A nanobody against an actinomycete heavy metal transport/detoxification protein

Target sequence: MSSVSTTFTVNGMTCGHCVASVTEEISEIDGVQDVAVVLETGAVTVTSSHELDRASVEAAVTEAGYALT

Starting nanobody: QVQLVESGGGLVQAGGSLRLSCAASGISFILFAMGWYRQAPGKERELVAGIYIEDGEPYYADSVKGRFTISRDNAKNTVYLQMNSLKPEDTAVYYCAALVLEEIYRLYWGQGTQVTVSS

Backbone model:
């Protein structure tokens, strides 16, 4: 069993509702196993079964209403 | 650490109903949101319904609006998904998920419960 953890920076999250929206969209990406968010910095760490395409993460974050840095 | 336990899945005929429940337990956590995802064989996992703990506001995927209702029991850290007018296309493993604030926000998952809708 292997997994990859990658950290992205998401701009625009100001509250827990924002975090919920981002984690919901990211969790729909194939292979996502865990999502952890530090609201104060915007750091989103995604653990997945394979390396995620940055474009897929960017699309999910944009769908939630925010932007990758 | 947070644990999520789902129950209530099973086999039901089309047009029937099921009620899923999910209880969250653990030490030193603040529960922010809970919800349900589902994954059918060969498909991506999709959000079905969620509820924000702060105000109890529910939200639903378009495919289940009017048929499914999410509710909560704050005293028990438990959410319920009432599934009515079930269709064969609702067949999937249903996963409870919780957004939890410990030191940081983290999404926790249950082990899943099978729902099978036969025609």
């Amino acid at each position: 069993m292997s997994s990859v953890s990658t950290t992205f920076t998401v701009n625009g999250m100001t509250c827990g509702h924002c975090v919920a929206s981002v984690t919901e969209e990211i969790s729909e990406i194939d292979g996502v196993q865990d999502v952890a968010v530090v609201l104060e910095t915007g750091a989103v760490t995604v653990t997945s079964s394979h390396e995620l395409d940055r474009a897929s993460v960017e699309a999910a974050v944009t769908e939630a209403g925010y932007a990758l840095t | 650490q947070v644990q999520l336990v789902e129950s209530g899945g099973g086999l039901v005929q089309a047009g029937g109903s099921l009620r899923l429940s999910c209880a969250a337990s653990g030490i030193s956590f603040i529960l922010f949101a809970m919800g349900w995802y589902r994954q059918a064989p060969g498909k991506e996992r999709e959000l079905v319904a969620g509820i924000y703990i702060e105000d109890g506001e529910p939200y639903y995927a378009d495919s289940v609006k009017g048929r499914f209702t999410i509710s909560r029991d704050n005293a028990k850290n438990t959410v319920y998904l009432q599934m009515n007018s079930l269709k064969p296309e609702d067949t999937a493993v249903y996963y409870c998920a919780a957004l939890v604030l410990e030191e940081i926000y983290r999404l926790y998952w249950g082990q899943g419960t099978q729902v099978t809708v036969s025609s």

Structures and binding changes here are model predictions, not experimental observations. Residues are numbered sequentially along each chain, not by an antibody scheme.

The starting nanobody lay across a target helix and the neighbouring strand. Its Phe32 (CDR1), Tyr52 (CDR2) and Leu99 (CDR3) covered the helix around target Gly16 to Ala20, while Tyr59 (CDR2) hydrogen-bonded to target Glu24. Framework residues Tyr37, Arg45, Leu47 and Trp109 met the helix's far end, around target Ser27 and Glu28. CDR3 ran along the strand, with backbone hydrogen bonds from Tyr105 and Leu107 to target Val37 and Val35, respectively, and a salt bridge from Arg106 to target Asp34.

All substitutions were in the nanobody, each design building on the best so far, the baseline.

1. P58A + L101E + L107K was predicted to strengthen binding and became the baseline. Positions 58 (CDR2) and 101 (CDR3) had no lasting target contact before or after. Lys107 kept leucine's bond to target Val35, which uses only backbone atoms, and nanobody Leu47 gained packing against target Glu24. No single substitution could be credited.

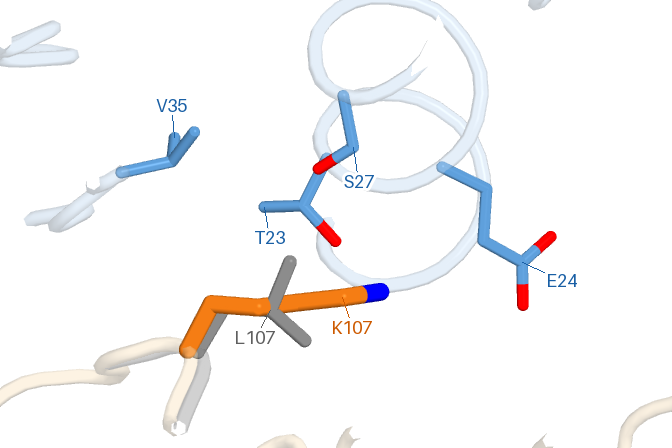
L107K beside target Thr23, Glu24, Ser27 and Val35, with the old side chain gray, the new one orange and target residues blue. Only one of the repeated predictions is pictured each time, with dashes for its possible hydrogen bonds; the text follows the consensus of the predictions, so the two can differ.

2. Y59L + Y105Q + K107E was predicted to bind far more weakly, with no reliable placement on the target. Leucine cannot make Tyr59's hydrogen bond to target Glu24, and glutamine lacks the ring that Tyr105 laid against target Gly16, Val19 and Leu39. Either loss, or the charge reversal at 107, may have mattered.

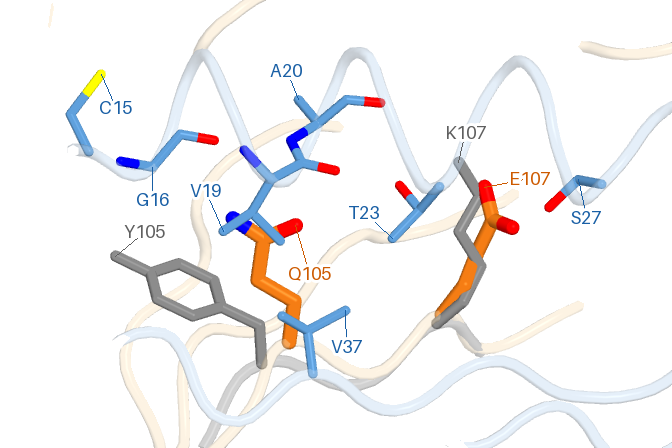
Y105Q and K107E, overlaid on the earlier pose, near target Gly16, Val19, Thr23 and Val37.

3. I104Y + K107H was predicted to be strongly deleterious, and the binding mode became uncertain. Ile104 had rested against target Val38, and Lys107 had paired with target Val35. Rings might fit poorly along this strand, but the old contacts did not settle the cause.

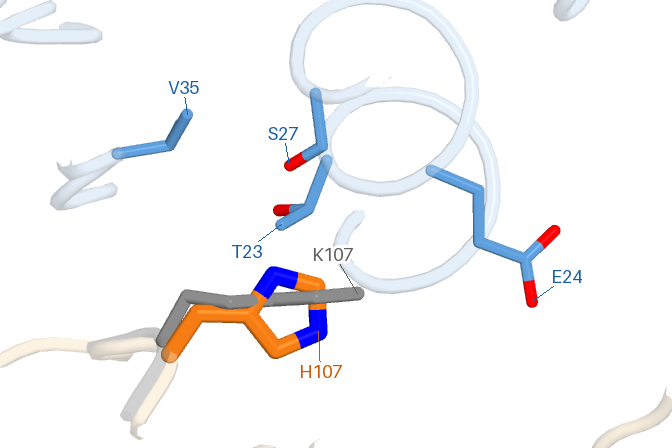
K107H near target Thr23, Glu24, Ser27 and Val35.

4. With Y105M + R106V, predicted binding was much weaker, and no dependable complex emerged. Methionine is hydrophobic but lacks tyrosine's flat surface, while valine cannot form Arg106's salt bridge to target Asp34. Both changes plausibly loosened CDR3's hold.

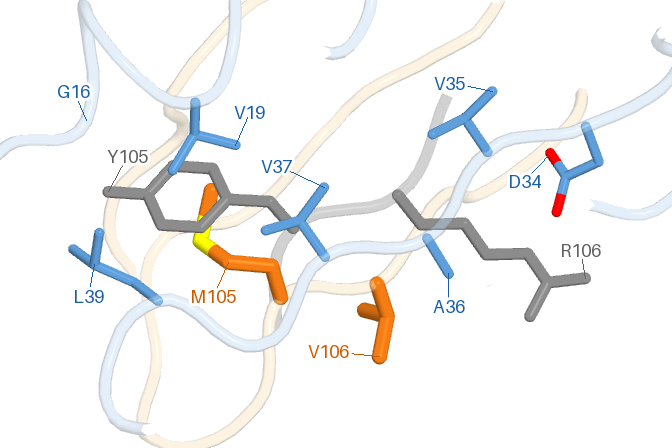
Y105M and R106V with target Val19, Asp34, Val37 and Leu39.

5. Y52N + L99I + K107R was predicted to weaken binding greatly, leaving the nanobody's position unresolved. Tyr52 had covered target His17 and Ala20, and Leu99 had touched target Val19 and Ala20. The smaller asparagine and differently branched isoleucine may have spoiled that fit. Arginine kept the charge at 107 but added bulk.

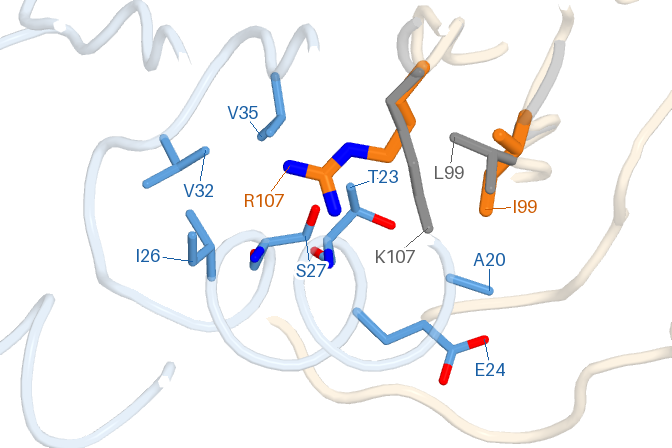
K107R and L99I, superimposed on the earlier pose, near target Ala20, Thr23, Ser27 and Val35.

6. For Y105I + R106Y + K107F, predicted binding was far weaker, without a trustworthy arrangement of the chains. The tyrosine facing target Val19 and Leu39 was gone, as was the charge paired with target Asp34. Neighbouring aromatic rings apparently could not compensate.

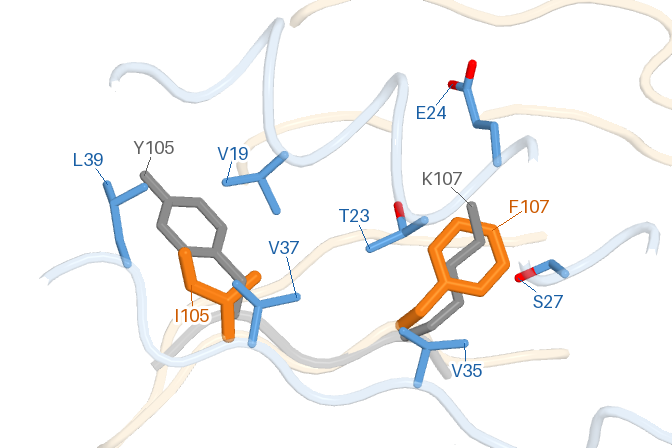
Y105I and K107F beside target Val19, Val35, Val37 and Leu39.

7. F32L + E57Q was predicted to bind more weakly. Leu32 lost phenylalanine's packing against target Gly16 and His17, whereas position 57 (CDR2) only grazed His17 either way. Nanobody Tyr37 gained a hydrogen bond to the backbone of target Glu24. The missing ring was the likelier cause, since glycine exposes backbone that a flat side chain can cover.

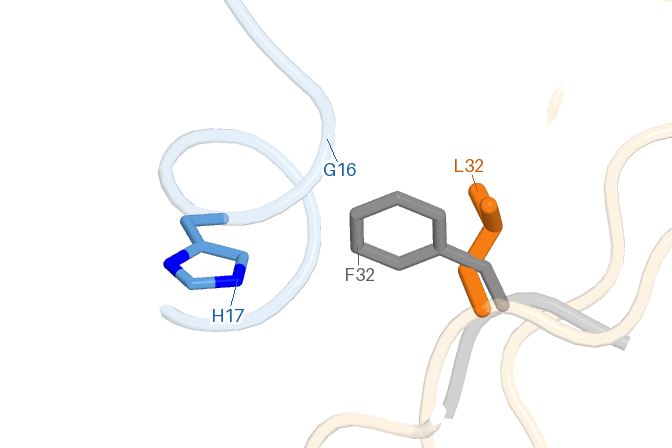
F32L opposite target Gly16 and His17.

8. Y52F + Y59N + R106M was predicted to be highly deleterious and could not be placed with confidence. Phenylalanine preserved the ring at 52, but asparagine may have been too short to engage target Glu24 as Tyr59 had, and methionine offered target Asp34 no charge.

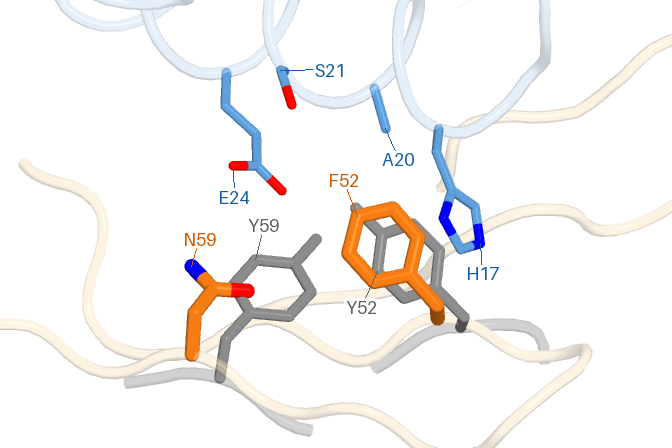
Y52F and Y59N with target His17, Ala20, Ser21 and Glu24.

9. F32L + I104T + R106G was predicted to weaken binding sharply, with no convincing bound structure. Besides losing the ring over target Gly16 and His17, it shrank the side chain against target Val38 and removed the partner of target Asp34. Glycine may also have made CDR3 too flexible to pair well with the strand.

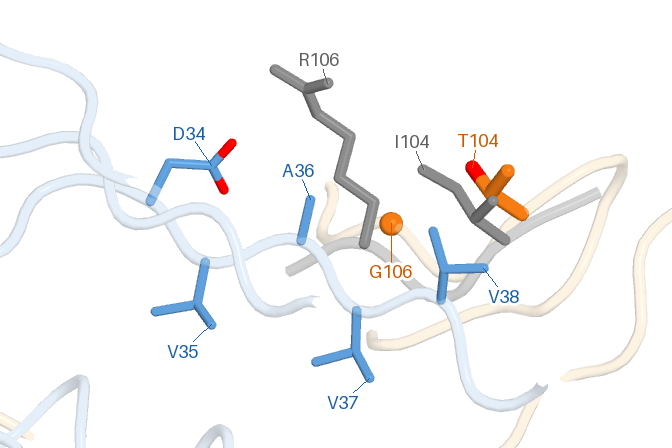
I104T and R106G along target Asp34 to Val38.

10. With Y59H + I104E, predicted binding was stronger, and this design became the baseline. His59 kept both the packing and the hydrogen bond to target Glu24, consistent with a need for a ring that can donate hydrogen bonds. Glu104 still lay against target Val38, probably through its methylene groups. The retained contacts did not explain the gain.

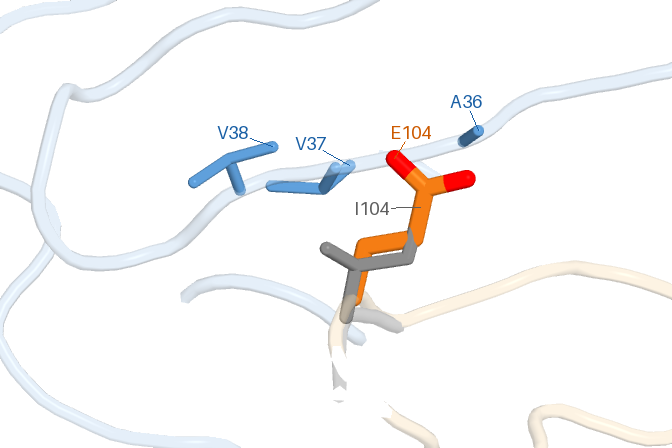
I104E beside target Ala36, Val37 and Val38.

11. Y52Q + R106F was predicted to bind much more weakly, and its orientation was unreliable. Glutamine removed the ring over target His17 and Ala20, and phenylalanine could not form a salt bridge to target Asp34. Their separate costs remained unknown.

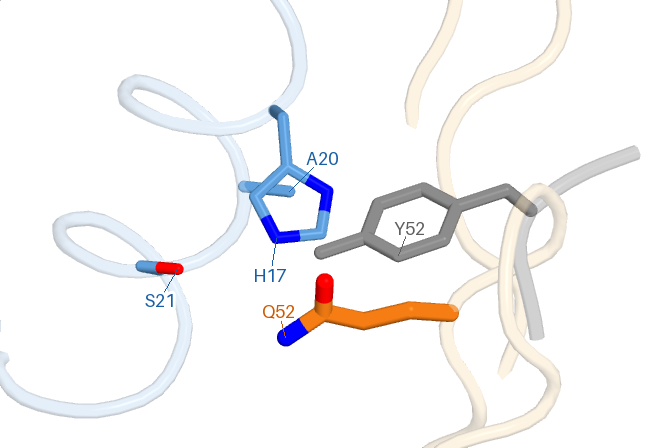
Y52Q near target His17, Ala20 and Ser21.

12. Y52R + E104Y + Y105A was predicted to be severely deleterious, yielding no credible complex. Alanine probably left the patch at target Gly16, Val19 and Leu39 uncovered. The design also put a flexible, charged chain where Tyr52 had covered the helix, and a bulky ring where Glu104 had met target Val38.

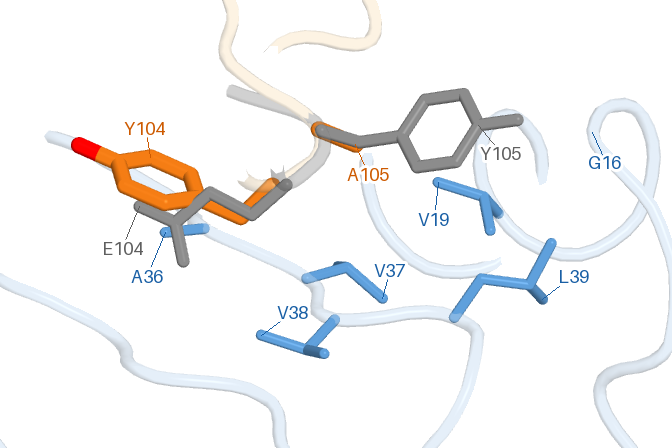
Y105A and E104Y near target Gly16, Val19, Val38 and Leu39.

13. For Y52N + Y105I + K107S, predicted binding was much weaker. Asn52 kept target His17 but lost Ala20, and Ile105 kept target Val19 but lost Gly16 and Leu39. Nanobody Phe32 and Glu104 also lost their packing on target His17 and Val38, respectively. The backbone pairing survived, Ser107 added hydrogen bonds to target Asp34 and Val35, and nanobody Leu99 reached target Thr23. These additions apparently could not replace the tyrosines' broad coverage.

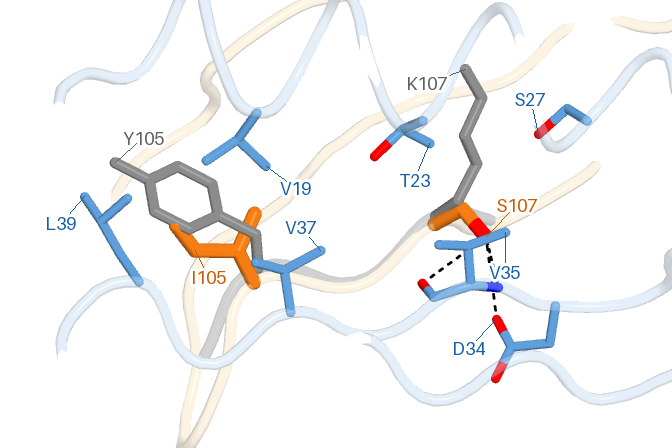
Y105I and K107S with target Val19, Asp34, Val35, Val37 and Leu39.

14. F29G + V100I + E102A was predicted to be beneficial and became the baseline. Neither position 29 (CDR1) nor 100 and 102 (CDR3) touched the target consistently, before or after. Contacts therefore offered no explanation, though loop shape may have changed.

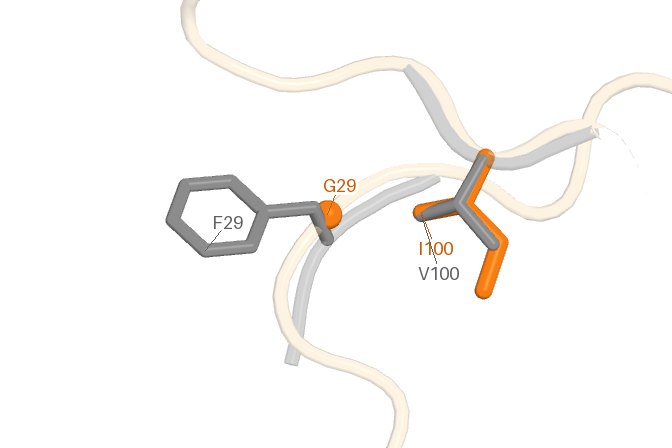
F29G and V100I, with no target residue close enough to draw.

15. E57L + R106L + K107E was predicted to weaken binding markedly, with no well-defined docking position. Glu57 had only brushed target His17, but Arg106 had paired with target Asp34 and by now also rested on Ala36. Losing that salt bridge while adding a negative charge probably suited this acidic region poorly.

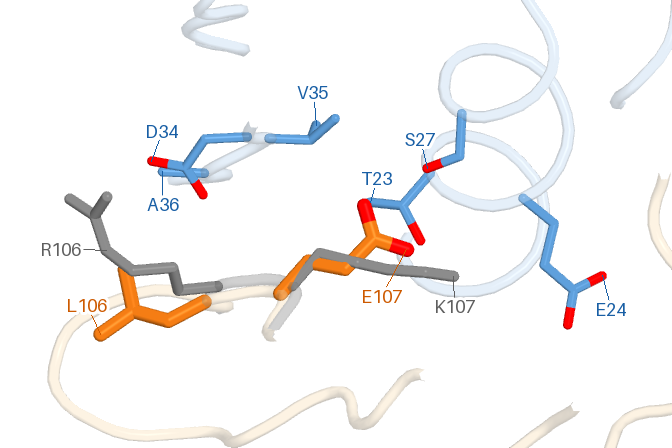
K107E and R106L, laid over the earlier pose, near target Glu24, Asp34, Val35 and Ala36.

16. F32I + L99H + Y105P was predicted to bind far more weakly, and the interface could not be modelled reliably. It removed both rings that had covered target Gly16 and put polar histidine where leucine had met target Val19 and Ala20. Proline also lacks an amide hydrogen, which could have disrupted backbone pairing with target Val37.

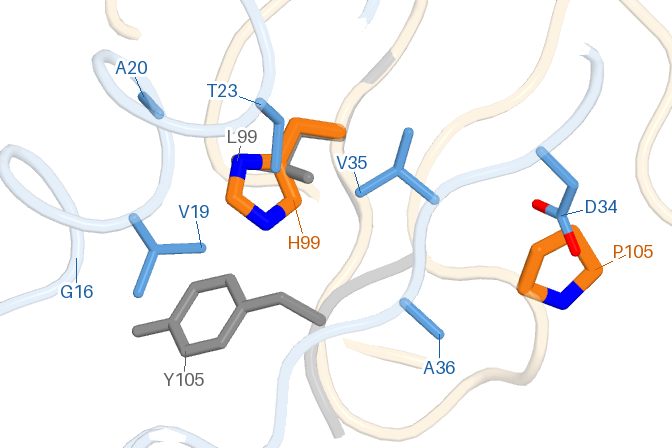
Y105P and L99H, placed on the earlier pose, near target Gly16, Val19, Ala20 and Val35.

The best design overall was design 14, carrying F29G + P58A + Y59H + V100I + L101E + E102A + I104E + L107K. It was predicted to bind much more tightly than the start, through a confidently modelled and largely unchanged interface.

Final nanobody: QVQLVESGGGLVQAGGSLRLSCAASGISGILFAMGWYRQAPGKERELVAGIYIEDGEAHYADSVKGRFTISRDNAKNTVYLQMNSLKPEDTAVYYCAALIEAEEYRKYWGQGTQVTVSS

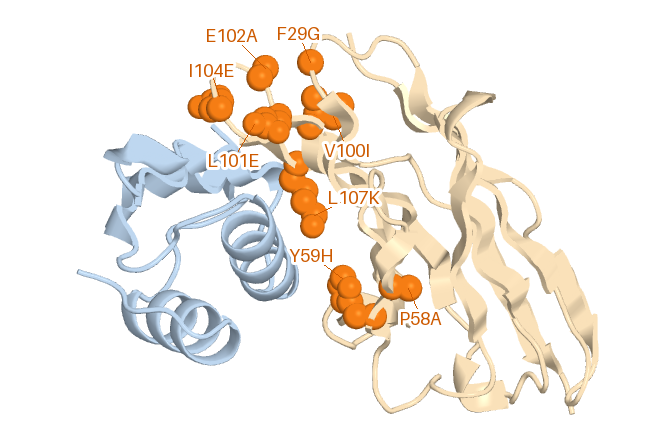
The final complex, with the target pale blue, the nanobody pale orange and side chains differing from the start as orange spheres.

The predictions favored a binder that covers the helix while pairing its backbone with the strand at target Val35 and Val37. On the nanobody, that meant aromatic Phe32, Tyr52 and Tyr105 with hydrophobic Leu99 over target Gly16, His17, Val19, Ala20 and Leu39. It also meant a hydrogen-bonding ring at 59 for target Glu24, Arg106 for target Asp34, and the original framework contacts around target Ser27. Isoleucine or glutamate served at 104, and leucine or lysine at 107, but alternatives there appeared only in designs with much weaker predicted binding.

The predictions argued against removing those rings, neutralizing position 106, or putting glycine or proline into the paired stretch of CDR3. Gains came from designs that preserved the main contacts, often changing residues away from the interface. Because substitutions always came in groups, each positional preference remains an inference.